The starting design is an 86-residue minibinder against L-2,4-diaminobutyric acid acetyltransferase from Methanobacteriales. Its second helix lies across the target's surface loops, and its acidic C-terminal tail reaches into a neighbouring site. All structures and binding effects here come from computer modelling, not experiment.

Target sequence: MVIGVMVRNAREEDFLAIAELAHECPPMVTERNSIYHIFTRFFSTTSFIAEDGDEIVGFLLGFISQDNPSEAYIHLLCVSPSLRGTGIAGRLLERFAGTVKGMGAREIYLITKPSNDRAIRFYLKNGFKPVEKGKTVEYGPVMAVADYNGPGEDMVVFRKSIPGGKTF

Starting binder: SPGLTPAEQLEILYPQAEVAHEELAKRKQQVEDLLLYGMDGSEESDQKLKQAIDALADALRAVLRVEAAINQVKKADADDDDAANQ

Predicted structure:
Amino acid sequence: MVIGVMVRNAREEDFLAIAELAHECPPMVTERNSIYHIFTRFFSTTSFIAEDGDEIVGFLLGFISQDNPSEAYIHLLCVSPSLRGTGIAGRLLERFAGTVKGMGAREIYLITKPSNDRAIRFYLKNGFKPVEKGKTVEYGPVMAVADYNGPGEDMVVFRKSIPGGKTF
Amino acid sequence: SPGLTPAEQLEILYPQAEVAHEELAKRKQQVEDLLLYGMDGSEESDQKLKQAIDALADALRAVLRVEAAINQVKKADADDDDAANQ
């Protein structure tokens, strides 16, 4: 357990440190710096940082869909390899889920490569289930949506319901 | 495979991954060549592109399958703290 790690909302000034840490999370694809900047500038309410002292050691970048406000989406989740196995990813996920639930979301979505075994096990353990939409391809314990990101780019689409979300 | 050690499974899988990555590179090049040099507006060139894209899709899927198999044999960290979404 890493006792001194704190979770907070991302701030605009974090975007370069996030971009740097993202390189340490293969097979996660890194983004242009402008994408990290967009999340920290315009989605800071639903994006989170894990800090160990002054060092960023994990992050979650996410949002609530403007077109379907009951749906929340996780774009990236990454924890420094040096602190894996310490519960930080789970803490980031819990903060995101609690925040978007309070904002009225009832579902959380994300996608991941079928080859990302570590992420798949993490999301399955945390109550996400693969979504079957159209043609699917089997990758061991999970089904991927065929061609989700383009021809041959199958992705596991994960969904989790948020019980007790606010309704108005 | 049933009955093989993880090391023996990887001895089989790593050459398969190498072949899959080589095929992917070939199919990417074929699509690129068609887009750069082979499109003339005809139905023939359109059909060649469709076939090349289908072959690329098969090659991408083959890489994904062998990489998933390798990673399952190697068993990631059991604490489930590593996530990558893309």
């Amino acid at each position: 357990m890493v006792i001194g790690v704190m979770v907070r909302n991302a701030r605009e000034e974090d975007f370069l440190a996030i971009a740097e840490l993202a390189h340490e999370c293969p097979p996660m694809v890194t983004e242009r710096n402008s994408i990290y900047h967009i999340f920290t500038r315009f989605f800071s309410t639903t994006s989170f940082i894990a800090e160990d002292g002054d060092e960023i050691v994990g992050f979650l970048l996410g949002f609530i869909s403007q077109d379907n406000p009951s749906e929340a989406y996780i774009h990236l989740l990454c924890v420094s390899p040096s602190l894996r196995g310490t519960g930080i990813a789970g803490r980031l996920l819990e903060r995101f889920a609690g925040t978007v639930k309070g904002m009225g979301a009832r579902e959380i979505y994300l996608i991941t490569k079928p080859s990302n075994d570590r992420a798949i096990r993490f999301y399955l353990k945390n109550g996400f289930k693969p979504v079957e939409k159209g043609k699917t391809v089997e990758y061991g314990p999970v089904m991927a949506v065929a061609d989700y990101n383009g021809p041959g780019e199958d992705m596991v689409v994960f969904r989790k319901s948020i019980p007790g979300g606010k309704t108005f | 495979s049933p009955g093989l050690t993880p090391a023996e499974q990887l001895e089989i899988l790593y050459p398969q991954a190498e072949v899959a990555h080589e095929e992917l590179a070939k199919r990417k090049q074929q699509v690129e060549d068609l887009l750069l040099y082979g499109m003339d507006g005809s139905e023939e060139s359109d059909q060649k592109l469709k076939q090349a894209i289908d072959a690329l899709a098969d090659a991408l899927r083959a890489v994904l399958r062998v990489e998933a198999a390798i990673n399952q044999v190697k068993k990631a960290d059991a604490d489930d703290d590593d996530a990558a979404n893309q």

Along helix 2, binder Ile53, Ala57 and Leu60 cover target Pro151 and Gly152, Arg61 forms salt bridges with target Asp147 and Asp154, and Leu64 rests against target Pro114 and Tyr139. In the tail, Asp80 and Asp82 pair with target arginines, while Gln86 hydrogen-bonds, backbone to backbone, with target Ile111. Each mutant is made from the best design so far, the incumbent, and compared with it.

## Mutant 1: A68L

With A68L in helix 2, predicted affinity increases. Alanine reaches only target Ser115, whereas leucine also meets Asp117 and Tyr139, probably filling space that a methyl group leaves open. Nearby, binder Arg65 gains a hydrogen bond to the target's Glu138 backbone, and binder Glu67 gains one to Ser115. A68L is carried forward.

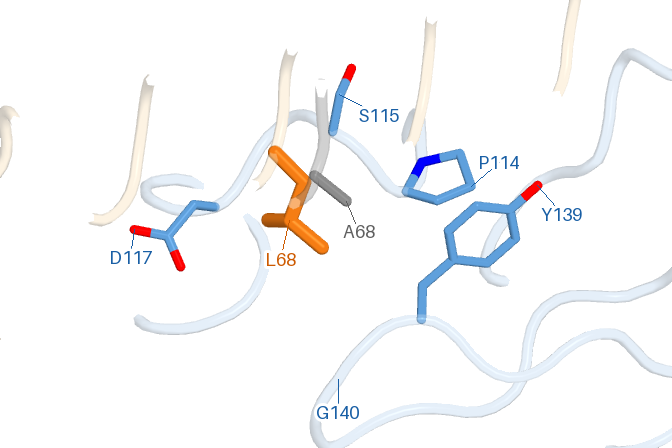
A68L beside target Ser115, Asp117 and Tyr139, with the old side chain gray, the new one orange and target residues blue. These views use one predicted model apiece and draw its polar contacts as dashes; the text follows the consensus of the predictions, so the two can differ.

## Mutant 2: R61A

R61A scores far below the incumbent. The arginine bridges from helix 2 to target Asp147 and Asp154 and lies against Gly152; with alanine, the binder can no longer be placed reliably. Losing the charge that complements this acidic patch is the likely cause, and Arg61 stays.

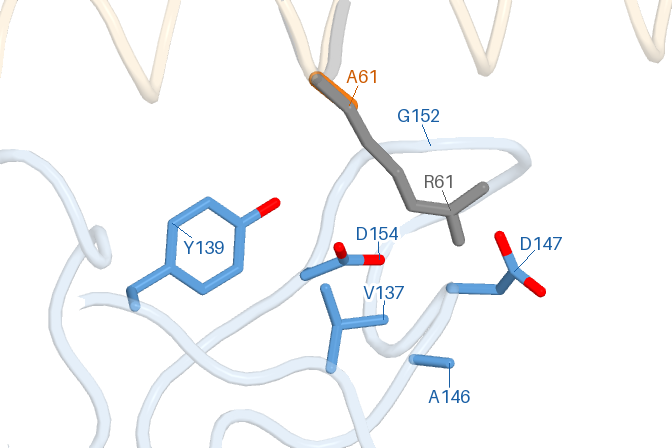
R61A overlaid on the incumbent's pose, near target Asp147, Gly152 and Asp154.

## Mutant 3: A84S

The tail mutation A84S leaves predicted affinity about the same. Alanine contacts target Met28 and hydrogen-bonds through its backbone to Asn116, while serine only grazes target Arg118 and Ala119. This part of the tail may be able to shift at little cost. The incumbent keeps alanine.

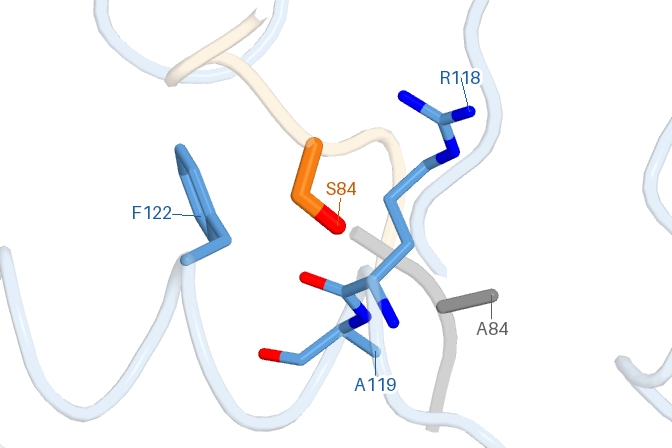
A84S near target Arg118, Ala119 and Phe122, with the old binder overlaid on the new pose.

## Mutant 4: L68N

L68N is predicted to destabilize the complex. Leucine sits against target Ser115, Asp117 and Tyr139, but the mutant's placement is too uncertain to read contacts from. Since asparagine is similar in size but polar, leucine's advantage over both it and alanine plausibly lies in its larger nonpolar surface. Leu68 remains.

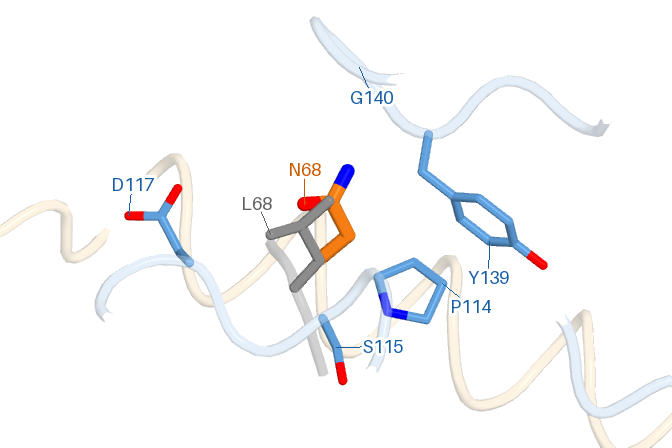
L68N with target Ser115, Asp117 and Tyr139.

## Mutant 5: R65K

R65K, in helix 2, scores level with the incumbent. Lysine keeps the contact with target Tyr139 but loses the hydrogen bond to the Glu138 backbone, while binder Arg61 picks up a contact with target Val137. The lost bond seems either minor or compensated, and the mutation is not adopted.

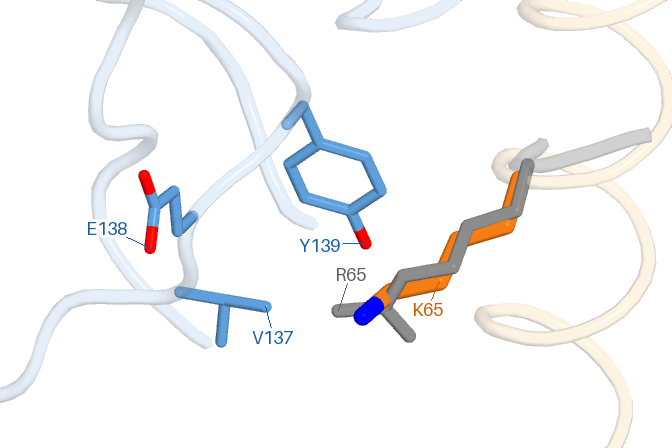
R65K next to target Val137, Glu138 and Tyr139.

## Mutant 6: E23G

Predicted affinity is essentially unchanged by E23G. This position is in helix 1, where neither residue makes a lasting contact with the target. Glycine generally makes helices less stable, but no such cost shows in this comparison. Glu23 is retained.

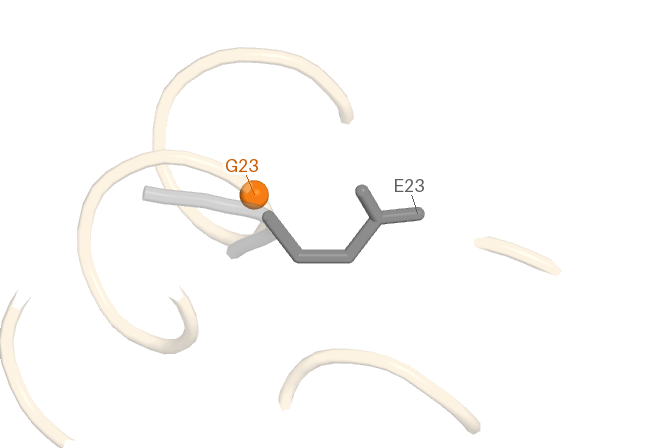
E23G, with no target residue close enough to draw.

## Mutant 7: K75N

With K75N, at the end of helix 2, predicted affinity is much higher. Lysine lies against target Arg121, bringing like charges together. Neutral asparagine hydrogen-bonds to target Asp117 and, through its backbone, to Arg121. Binder Gln86 also gains hydrogen bonds to the target backbone at Ile74 and Ile111. Relief of repulsion and the new bonds probably both contribute, though their shares cannot be separated. The incumbent becomes A68L/K75N.

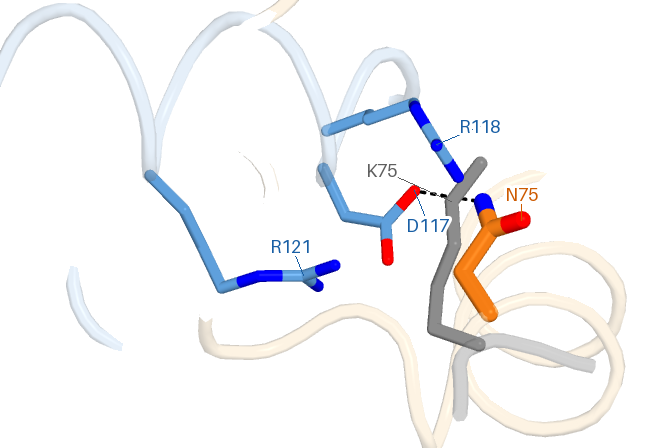
K75N beside target Asp117, Arg118 and Arg121.

## Mutant 8: N71Y

N71Y, one helical turn earlier, is inferior by the score. Asparagine hydrogen-bonds to the backbone of target Ser115, whereas tyrosine leans on target Pro27 instead. The ring may be too bulky for a spot that suits a short polar group, and Asn71 stays.

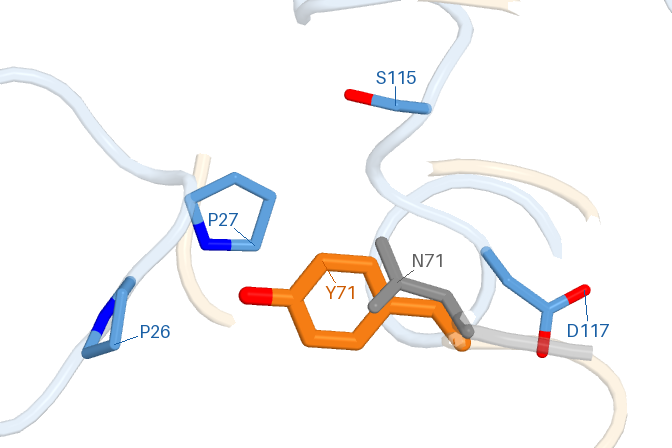
N71Y among target Pro26, Pro27, Ser115 and Asp117.

## Mutant 9: R61A

When R61A is made in A68L/K75N, predicted affinity decreases sharply. The salt bridges to target Asp147 and Asp154 are again removed, and no dependable binding mode emerges. The gain from Asn75 apparently cannot replace this anchor, so the mutation is dropped.

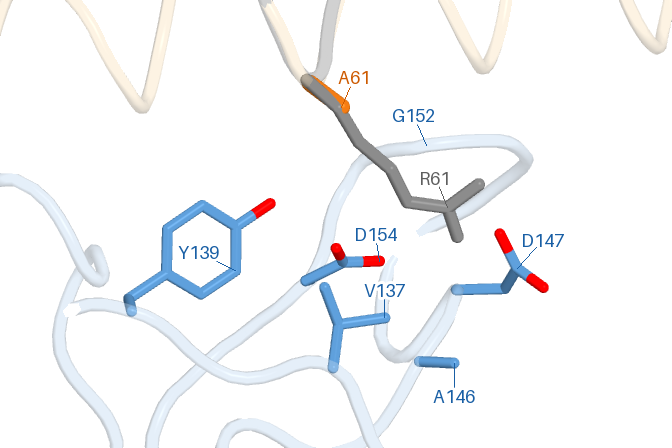
R61A superimposed on the incumbent's pose, with target Asp147, Gly152 and Asp154.

## Mutant 10: Q86N

Shortening the last residue with Q86N makes little difference to predicted affinity. Glutamine hydrogen-bonds to the target backbone from Ile74 through Leu77 and at Ile111. Asparagine simply rests against Ile111, while binder Ala83 gains a contact with target Ala119. The contacts do not explain why losing that network costs so little. Gln86 is kept.

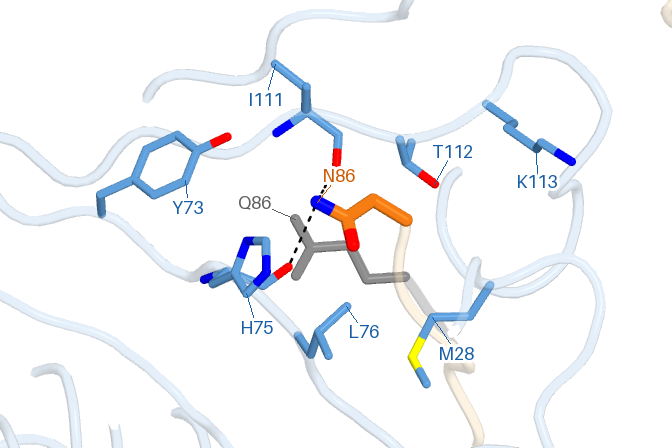
Q86N near target His75, Leu76 and Ile111.

## Mutant 11: N71R

N71R scores below the incumbent. Arginine preserves the hydrogen bond to the target's Ser115 backbone and adds a salt bridge with Asp117, but it also approaches positively charged Arg118 and contacts Pro27. A lost hydrogen bond therefore cannot explain both mutants at this position. Both put bulk against Pro27, a possible shared cause, and repulsion may add to it here. Asn71 remains.

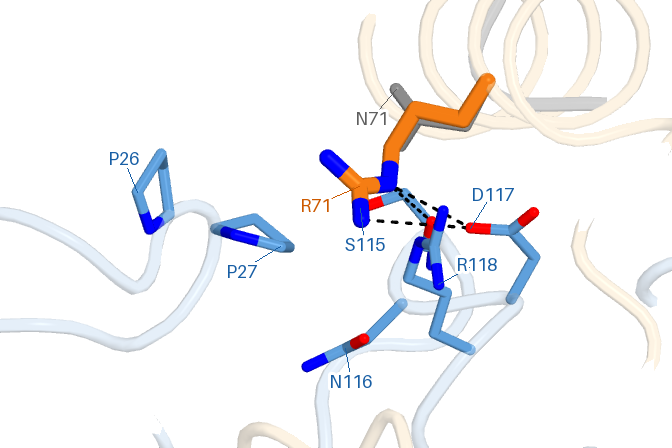
N71R with target Pro27, Ser115, Asp117 and Arg118.

## Mutant 12: R61H

Predicted affinity is much lower with R61H. Histidine still touches target Gly152 and hydrogen-bonds to Asp154, but arginine's salt bridges are gone. Histidine is shorter and mostly uncharged at neutral pH, so, taken with alanine, this suggests that the patch needs reach and positive charge. Arg61 is retained.

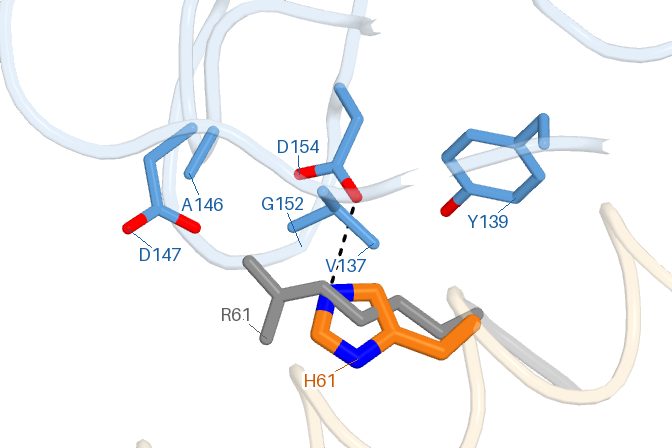
R61H beside target Asp147, Gly152 and Asp154.

## Mutant 13: L60N

L60N, in helix 2, is predicted to stabilize the complex. Leucine contacts only target Gly152. Asparagine keeps that contact, extends to Glu153 and hydrogen-bonds to the backbone of Pro151, which binder Leu56 now also touches. An amide probably suits this loop because it can pair with backbone groups that leucine merely covers. The incumbent becomes L60N/A68L/K75N.

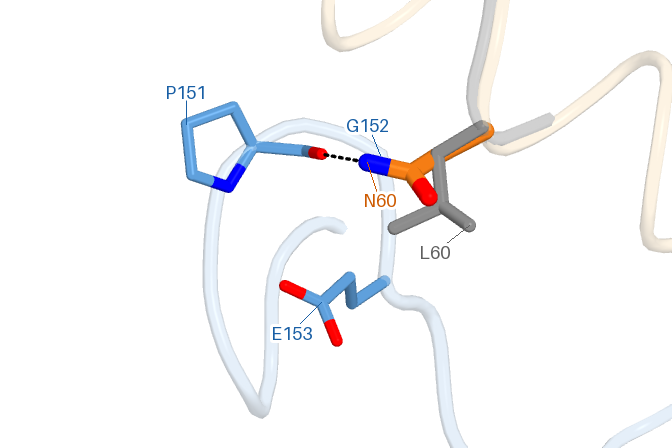
L60N against target Pro151, Gly152 and Glu153.

## Mutant 14: Q86N

In the background containing Asn60, Q86N scores about the same as the incumbent. Here glutamine hydrogen-bonds to target Tyr123 and the backbone of Ile74, His75 and Leu77. Asparagine makes only glancing contacts, including target His75, Leu76 and Ile111, while binder Asp82 gains a hydrogen bond to the target's Gly85 backbone. Rearrangement of the tail may offset the loss. Gln86 stays.

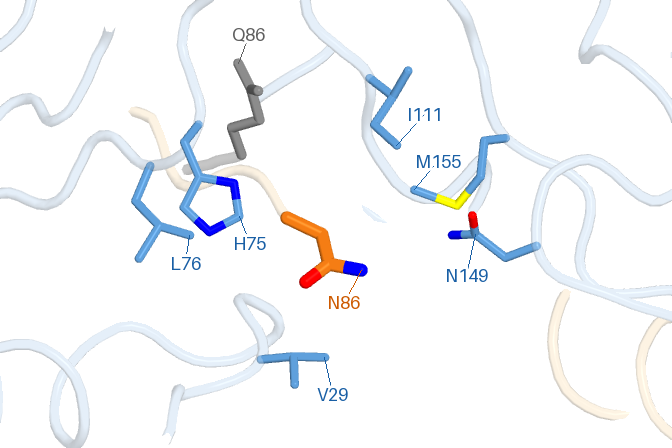
Q86N near target Val29, His75, Leu76 and Ile111, with the old binder overlaid on the new pose.

## Mutant 15: R65F

R65F is neutral by the score. In this incumbent, arginine's only contact is with target Tyr139, and phenylalanine lies against the same residue. Positive charge thus appears unnecessary here, and an aromatic ring brings no evident benefit. The incumbent is unchanged.

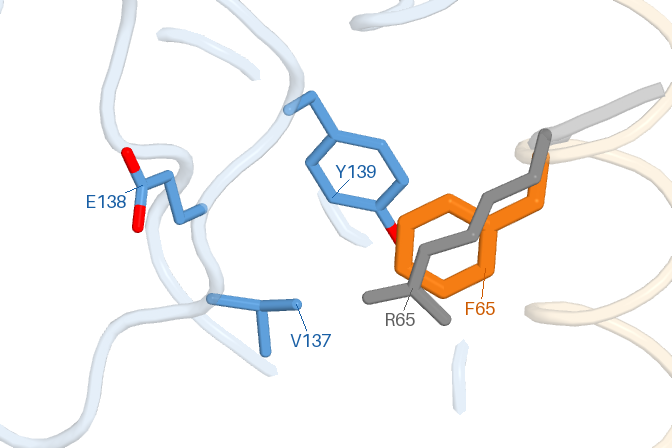
R65F alongside target Val137, Glu138 and Tyr139.

## Mutant 16: R65K

Made in L60N/A68L/K75N, R65K leaves predicted affinity roughly where it is. Lysine, like arginine, rests against target Tyr139, suggesting that a long aliphatic stem serves as well as a ring. The mutation is not carried forward.

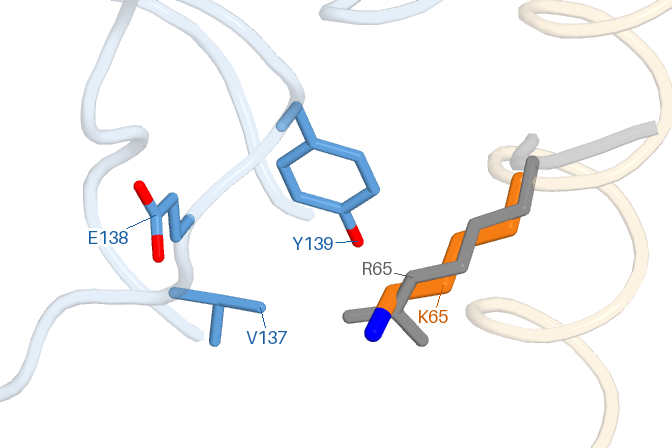
R65K with target Val137, Glu138 and Tyr139.

## What the predictions favor

The best design overall is L60N/A68L/K75N, with a confidently modelled interface and much higher predicted affinity than the start.

Final binder: SPGLTPAEQLEILYPQAEVAHEELAKRKQQVEDLLLYGMDGSEESDQKLKQAIDALADANRAVLRVELAINQVKNADADDDDAANQ

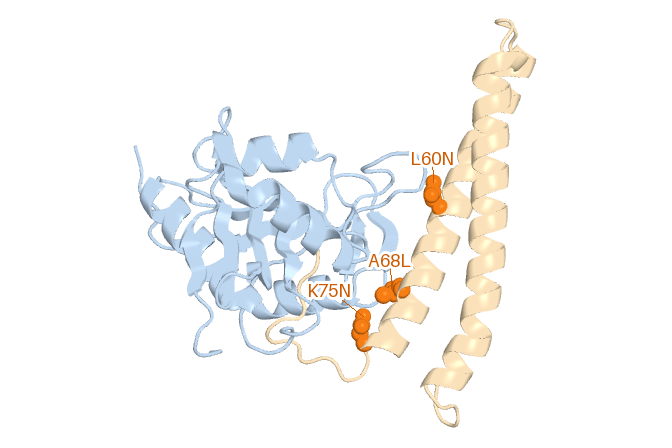
The final complex, with the target pale blue, the binder pale orange and the L60N/A68L/K75N side chains as orange spheres.

The predictions favor an interface carried by binder helix 2. Its clearest requirement is Arg61, a long, positive side chain that reaches target Asp147 and Asp154. Position 68 does best with nonpolar leucine against target Ser115 and Tyr139. Short, neutral amides are preferred at position 60 for the target's Pro151 backbone, at 71 for its Ser115 backbone, and at 75 for its Asp117. Binder Ile53, Leu56, Ala57 and Leu64 add nonpolar contacts, though no mutant tests their contribution.

Binder position 65 accepts arginine, lysine or phenylalanine, and the mutations tried at 23, 84 and 86 hardly move predicted affinity, even where the modelled contacts look extensive. The choices to avoid are alanine or histidine at 61, a very small or polar residue at 68, bulky side chains at 71, and a positive charge at 75 beside target Arg121.